# Substitutions in a Minibinder Against a Bacterial TPR Protein

The target was a tetratricopeptide (TPR_2) repeat-containing protein from Pseudomonadota, or possibly one domain of it. Its site was a largely nonpolar surface of helices and an adjoining loop, bordered by charged side chains.

Target sequence: MNLLTGTESAELFGGDAPPSVRHLIDSVRGAARDEIGAALWTAVLSAPRSLPAYYLLYKFHAGAGELNEAHQVASKALAVAAEQARLARDWRMVRADDADFSRPGPARFWLFTLKALAFIHLRLDERDEARALLGKLRAIDPLDRVGFGVVEALLARVGGG

Starting binder, 63 residues in three helices: MSKEERALRKFARRKIEALLERARETDDPEEIKELLEEIREIERKIENLHEGEILKVADFLLR

Co-folded model of the target and the binder:
């Protein structure tokens, strides 16, 4: 399982994966799925401000089709990222000029996580929730840097587009 | 080609272009290898794209 590429790390966190993340990835290389999940949950619980740990965990759950767990982790990740980026706690109150969302770091990760939540809601067939998040994404990220346009197209297919 | 397939292919091309630009900017041979391998994986995903794989490919590309 490829848990984190150099390209993902650069786009989201602004450089190589932190040493703690690299050690985590190395420690679970080749491990069974349940062992990987346990290690990722331990990392989040022991380092609750580590955005890369949240990213790895919600991607793990989403890839396994465990959408309620993915939603829970991504929701917490969003809150932690908002705090670090000095954004409003309620994503509905965040505006495009509240941060530089195009630079790697907490604000960029927050925006990426908002898109991940829209996709999770779509997969859960929670269309109104997905649509609300996509509206915010369109307002903040008009160039669609995080790829929410893909989620928009998928939503139209499911909802009678 | 469906609207969702068209959106996935458009986003995939954007990712490939960004990866190629990064590959031109770096002198690190290991980074170049990693970037080219990621490009090839994206190309395989969109080459094999069909209705049954749309959500799986979306999950891959949107990661």
């Amino acid at each position: 399982m490829n848990l984190l590429t150099g390209t993902e790390s650069a786009e989201l966190f602004g450089g190589d994966a932190p040493p703690s993340v690299r050690h985590l990835i190395d420690s679970v290389r080749g491990a069974a799925r349940d062992e990987i999940g346990a290690a990722l949950w331990t990392a989040v619980l022991s380092a609750p401000r580590s955005l890369p740990a949240y990213y790895l965990l919600y991607k793990f759950h989403a890839g396994a089709g465990e959408l309620n767990e993915a939603h829970q982790v991504a929701s917490k990740a969003l809150a932690v990222a908002a705090e670090q980026a000095r954004l409003a706690r309620d994503w509905r109150m965040v505006r495009a000029d509240d941060a530089d969302f195009s630079r790697p770091g907490p604000a960029r990760f927050w925006l990426f996580t908002l898109k991940a939540l829209a996709f999770i809601h779509l997969r859960l067939d929670e269309r109104d929730e997905a649509r609300a998040l996509l509206g915010k994404l369109r307002a903040i990220d008009p160039l669609d840097r995080v790829g929410f346009g893909v989620v928009e197209a998928l939503l139209a297919r499911v909802g009678g587009g | 080609m469906s609207k969702e397939e068209r959106a996935l292919r458009k986003f995939a091309r954007r990712k490939i272009e960004a990866l190629l630009e990064r590959a031109r900017e770096t002198d690190d041979p290991e980074e170049i290898k990693e970037l080219l391998e990621e490009i090839r994986e994206i190309e395989r995903k969109i080459e094999n794209l069909h209705e049954g794989e749309i959500l799986k490919v979306a999950d891959f590309l949107l990661r």

In the starting model, binder helix 1 laid Leu8 and Phe11 against the region around target Val150, while helix 3 set Leu55, Ala58 and Leu62 across the target surface bearing Phe119 and Leu154. Salt bridges joined binder Glu4 and Glu51 to target Arg157, binder Asp59 to target Arg123, and binder Arg63 to target Glu8.

All structures, and every gain, loss or neutral effect, were computed rather than measured. Each round was made from, and compared with, the parent sequence, meaning the best design up to that point.

## Round 1: E4Y/E38D

For the E4Y/E38D variant, the predicted strength of binding shrank sharply, and the parent sequence stood. Binder Glu4 had rested against target Leu154 and formed a salt bridge with Arg157, whereas binder Glu38 only grazed target Thr5 and Thr7. The variant could not be placed reliably. Losing the charge pair to a bulky, neutral tyrosine seemed the likelier cause, although the substitutions were not separated.

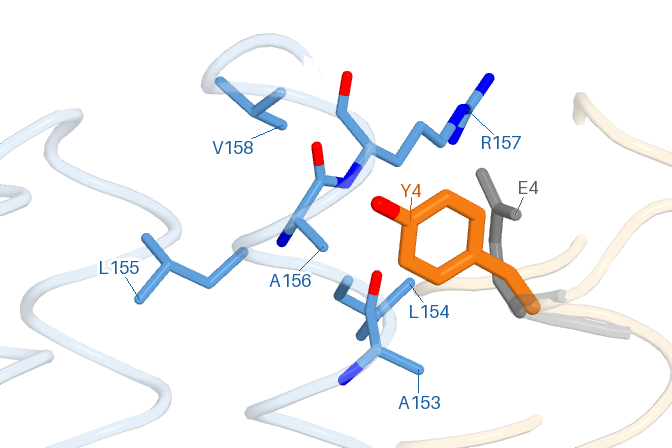
E4Y laid onto the earlier design's pose near target Leu154 and Arg157, with the old side chain gray, the new one orange and target residues blue. Dashes in these pictures mark polar contacts in a single prediction; the text counts only contacts that most of the models share.

## Round 2: K3A/E34I

The K3A/E34I variant brought no predicted gain and no loss, and was not retained. Binder position 3 brushed target Ala153 as either lysine or alanine. On helix 2, Ile34 gave up the faint contact of Glu34 with target Gly6. Neither original side chain appeared to contribute much.

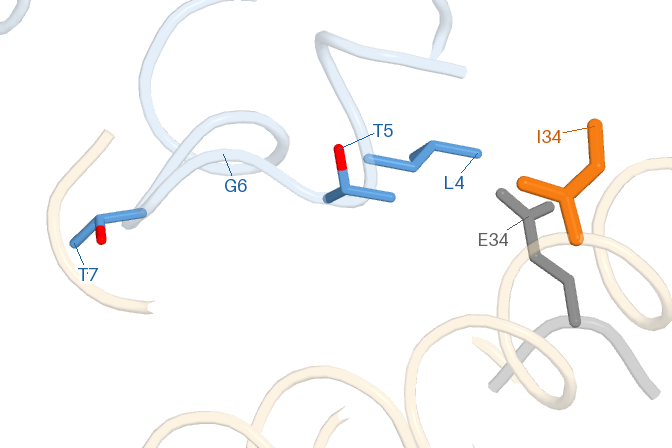
E34I shown with target Thr5, Gly6 and Thr7.

## Round 3: E34K/A58L

The call for E34K/A58L was that predicted binding was far down, and the pair was discarded. Binder Ala58 had sat against target Phe119, while binder Glu34 had scarcely reached target Gly6. No dependable complex emerged. Leucine may have needed more room than existed beneath helix 3, though the charge reversal at position 34 could also have contributed.

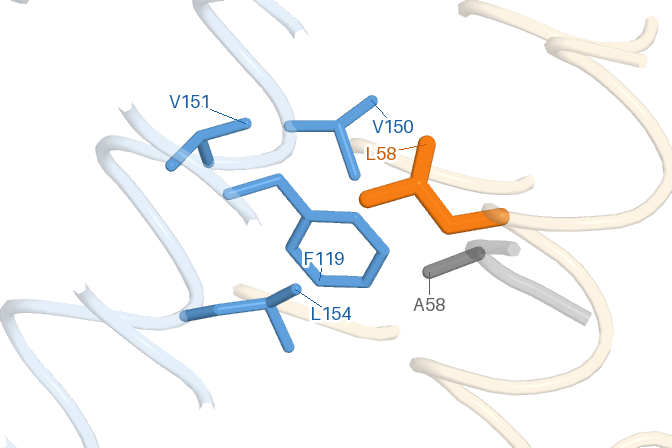
A58L laid onto the earlier design's pose, among target Phe119, Val150, Val151 and Leu154.

## Round 4: R14Q/F60Y

With R14Q/F60Y made, recognition of the target was predicted to improve, and the variant became the parent sequence. Binder Arg14 had hydrogen-bonded to the backbone of target Asp144; the shorter, neutral glutamine only skimmed Asp144 and Arg145. Binder position 60 made no lasting target contact with either ring. The contacts did not explain the gain, although removing a positive charge near target Arg145 might have eased repulsion.

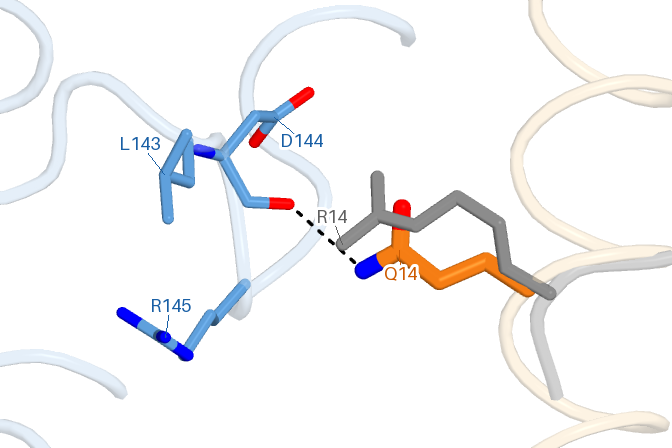
R14Q beside target Leu143, Asp144 and Arg145.

## Round 5: A7Y

For the A7Y variant, the computed strength of binding fell steeply, so alanine stayed. The methyl group of binder Ala7 lay directly against target Val150, and with tyrosine there the model found no convincing arrangement. Alanine lets helices approach closely, and a large ring probably could not fit between them.

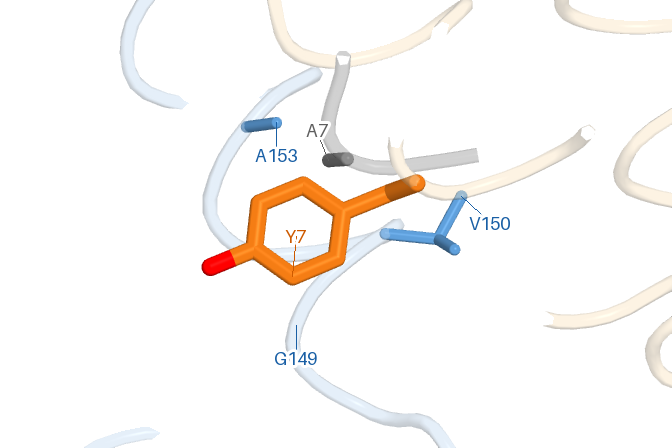
A7Y with target Gly149, Val150 and Ala153.

## Round 6: F11Y/I54L

The F11Y/I54L variant was dropped, being predicted to bind the target far worse. Binder Phe11 had covered target Val146, Gly147 and Val150, where the loop runs into a helix, while binder Ile54 lightly met target Leu154 and Arg157. The variant's placement was uncertain. Burying a hydroxyl without a partner could have been costly, but an effect of the differently branched leucine was not excluded.

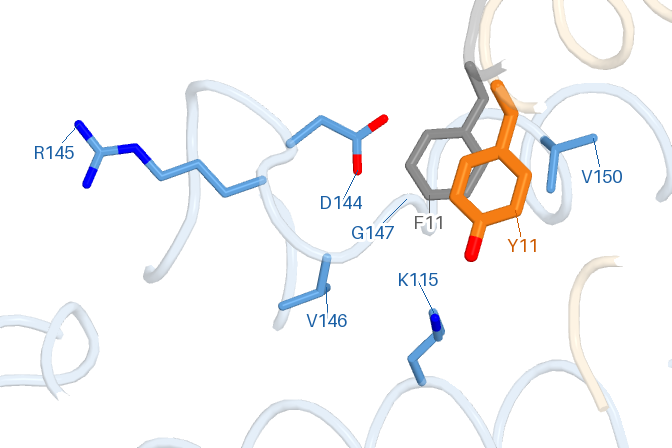
F11Y with target Lys115, Val146, Gly147 and Val150.

## Round 7: L55E/D59G

The prediction for L55E/D59G was that binding was down, and neither substitution was kept. Binder Leu55 had leaned on target Leu154, but glutamate made only glancing contact with target Phe119 and Arg123. Binder Asp59 had lain against target Phe119 and paired with Arg123; glycine lost the salt bridge and most of the packing. Either loss could have loosened the interface, as could glycine's weak preference for helices.

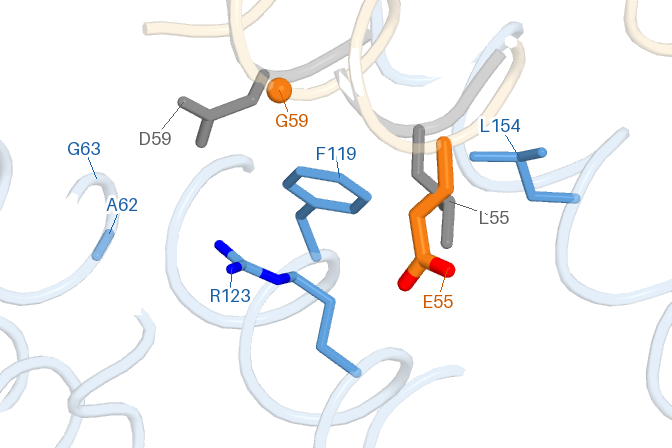
L55E and D59G with target Phe119, Arg123 and Leu154.

## Round 8: F11Q

Were F11Q made, recognition of the target was expected to deteriorate severely, so the parent sequence was unchanged. No well-defined complex was obtained. A flexible polar amide was presumably a poor replacement for the ring that had covered target Val146, Gly147 and Val150, particularly since glycine leaves its backbone open to a flat partner.

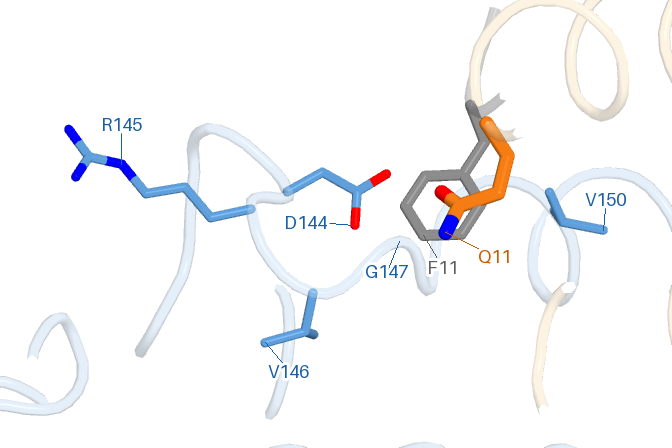
F11Q with target Asp144 through Gly147, and Val150.

## Round 9: K3R/L35H

For the K3R/L35H variant, the modelled strength of binding grew, and both substitutions entered the parent sequence. Binder Lys3 had only brushed target Ala153 and Ala156, whereas arginine settled against Ala153. On helix 2, His35 turned the marginal contact of Leu35 with target Thr7 into packing and a hydrogen bond. Both peripheral contacts became closer, and neither could be given sole credit.

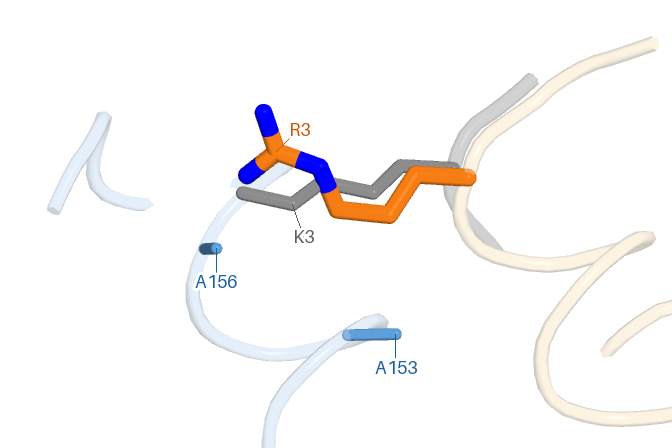
K3R beside target Ala153 and Ala156.

## Round 10: F11T

The F11T variant was set aside, with much poorer binding predicted. Its position on the target was unresolved. Threonine is short and branches near the backbone, so it probably could not span target Val146, Gly147 and Val150 as binder Phe11 had. Like glutamine, it traded a broad nonpolar face for a polar group.

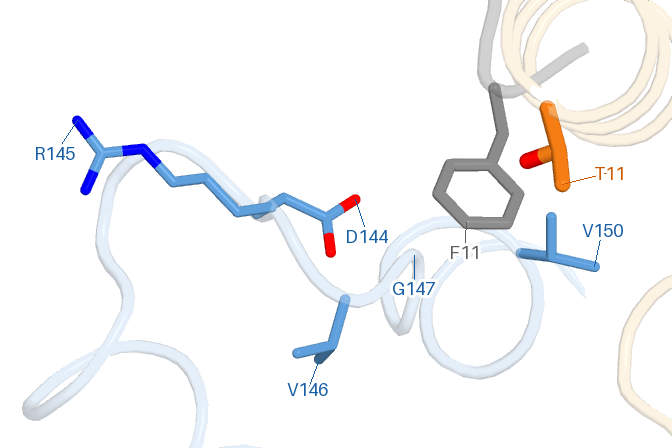
F11T with target Val146, Gly147 and Val150.

## Round 11: E4D

The call for E4D was that computed binding was far down, and glutamate was retained. In the parent sequence, binder Glu4 lay along target Ala153, Leu154 and Arg157 and formed a salt bridge with the arginine. Aspartate kept the charge but yielded no trustworthy pose. Being one methylene shorter, it presumably lacked the reach needed for the packing, the salt bridge or both.

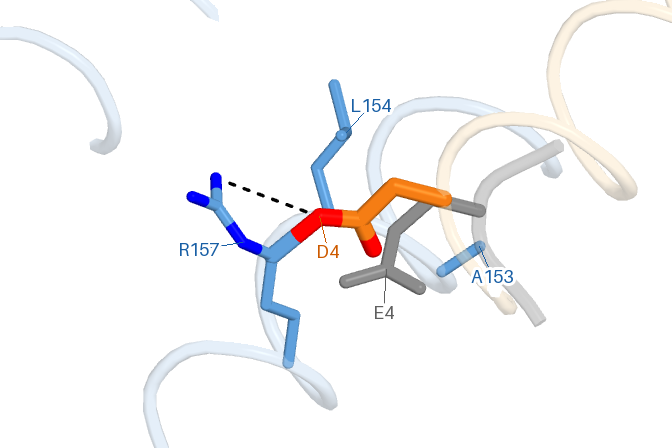
E4D with target Ala153, Leu154 and Arg157.

## Round 12: A7G/A58V

With A7G/A58V made, recognition was predicted to deteriorate greatly, and the pair was rejected. Binder Ala7 had fitted against target Val150, and binder Ala58 in this parent lightly touched target Phe119, Val150 and Leu154. The variant had no reliable placement. Glycine removed a contacting methyl group and valine added bulk in a close space; both also favor helices less than alanine does. Either could have been responsible.

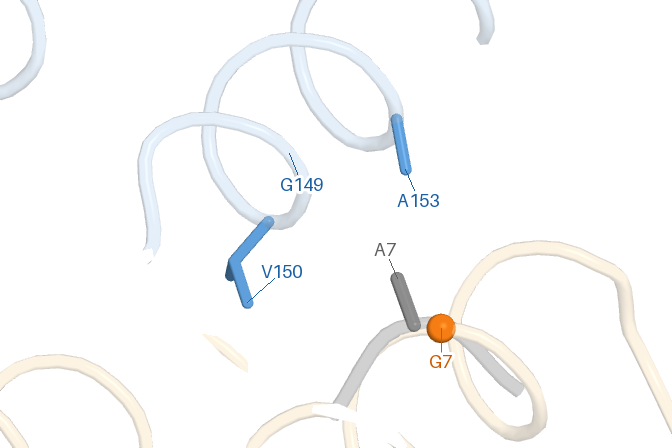
A7G laid onto the earlier design's pose, with target Gly149, Val150 and Ala153.

## Round 13: A7Q/L62F

For the A7Q/L62F variant, the expected strength of binding shrank drastically, leaving the parent sequence in place. Binder Leu62 had nestled among target Lys115, Phe119, Gly147 and Val150, with its backbone hydrogen-bonded to Lys115. No credible complex was found. A rigid ring may have fitted that hollow badly, or glutamine at binder position 7 may have crowded target Val150.

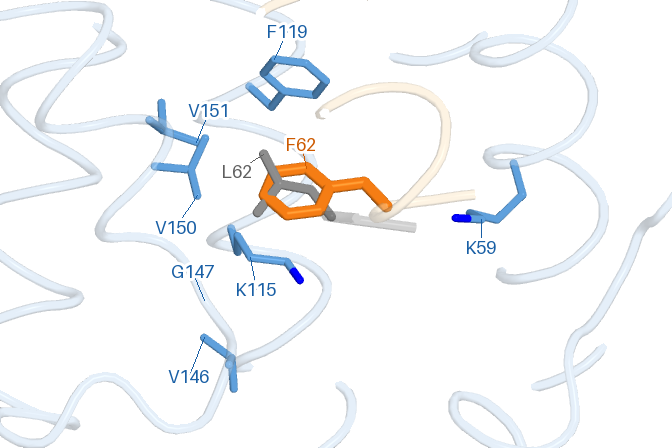
L62F among target Lys115, Phe119, Gly147 and Val150.

## Round 14: A58Y

The A58Y variant was dropped, as it was modelled to bind far worse. Binder Ala58 had faced target Phe119, Val150 and Leu154, and tyrosine left the binding geometry undetermined. This single substitution supported what the pairs containing leucine and valine had suggested: the alanine's contacts were light, yet there seemed to be little room for anything larger.

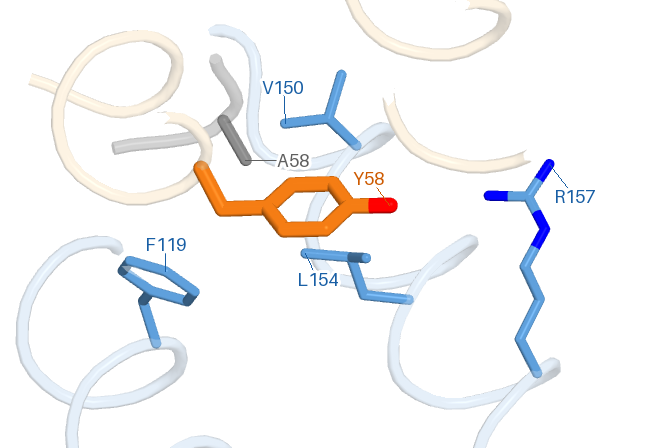
A58Y with target Phe119, Val150, Leu154 and Arg157.

## Round 15: H35Y

The prediction for H35Y was that binding was flat, and histidine stayed. Binder His35 had rested on target Thr7 and hydrogen-bonded to it, while tyrosine merely grazed it. That bond therefore appeared dispensable. This made Arg3 a plausible source of the gain in round 9, although removing Leu35 could itself have helped.

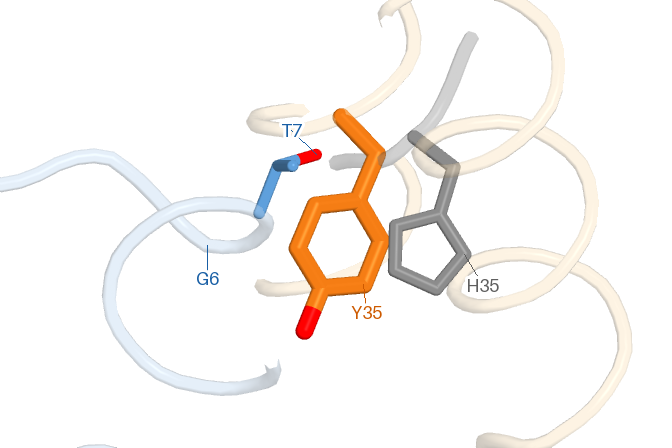
H35Y beside target Gly6 and Thr7.

## Round 16: E4D/L62A

Were E4D/L62A made, recognition was expected to deteriorate sharply, so neither was carried forward. The model could not settle on a pose. Shortening binder Glu4, the partner of target Arg157, had already caused a large predicted loss alone. Trimming binder Leu62 probably removed packing against target Phe119 and Val150, but its separate cost could not be judged.

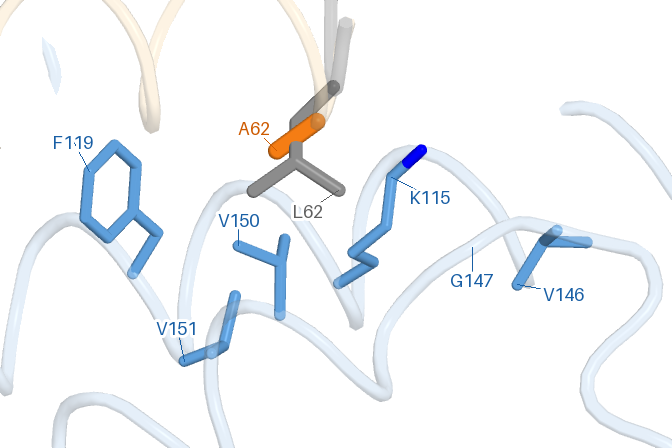
L62A among target Lys115, Phe119, Gly147 and Val150.

## Round 17: R63L

For the R63L variant, the predicted strength of binding grew, and the substitution was adopted. Arg63, at the binder's C-terminus, had formed a salt bridge with target Glu8. Leucine instead lay against target Ala116 and Phe119 and gained a backbone hydrogen bond with target Tyr55. Exposed salt bridges often contribute little because water competes for both charges, so extending the nonpolar interface plausibly outweighed the loss.

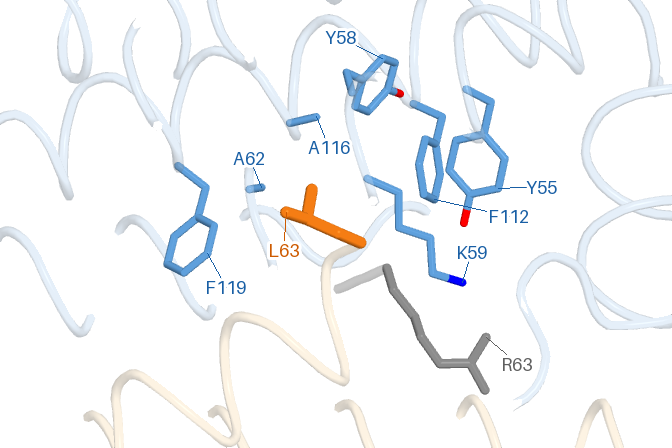
R63L with target Tyr55, Phe112, Ala116 and Phe119.

## The resulting design

The best design overall carried K3R/R14Q/L35H/F60Y/R63L. It was predicted to bind far better than the starting design, with a confidently modelled interface. In this model, binder Gln14 and Glu34 hydrogen-bonded to the backbones of target Arg145 and Gly6, respectively, while Arg3 and His35 were not among the binder's main contacts.

Final sequence: MSREERALRKFARQKIEALLERARETDDPEEIKEHLEEIREIERKIENLHEGEILKVADYLLL

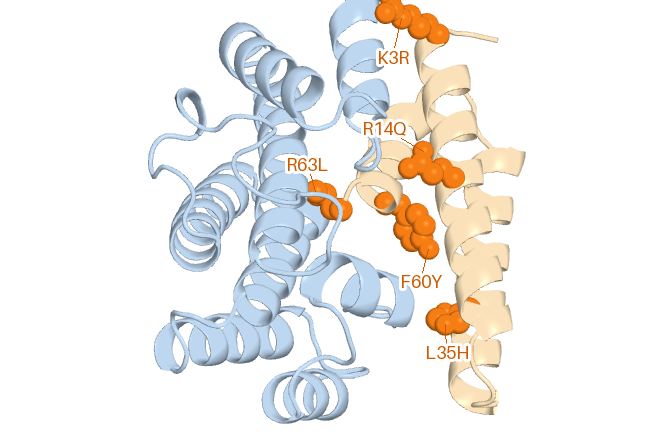
The whole final complex, with the target pale blue, the binder pale orange and side chains that differ from the start as orange spheres.

## What the target wanted from a binder

The predictions favored a closely fitted nonpolar core. Binder Phe11 covered target Val146, Gly147 and Val150, and no variant replacing it was tolerated. Alanine suited binder positions 7 and 58, opposite target Val150 and Phe119. Leucines at binder positions 8, 55 and 62 completed the core, although none was tested alone, and leucine was preferred to arginine at position 63, where it reached target Ala116 and Phe119.

At the rim, the predictions favored glutamate at binder position 4, long enough to lie along the target helix and pair with Arg157. The best design also kept acids at positions 51 and 59, facing target Arg157 and Arg123. Binder positions 3, 14, 34, 35 and 60 accepted some variation.

The clearest things to avoid were bulky side chains at binder positions 7 and 58, smaller polar ones at 11, and a shortened acid at 4. Glycine at 7, and giving up Leu55 together with Asp59, were also disfavored, on the weaker evidence of paired substitutions.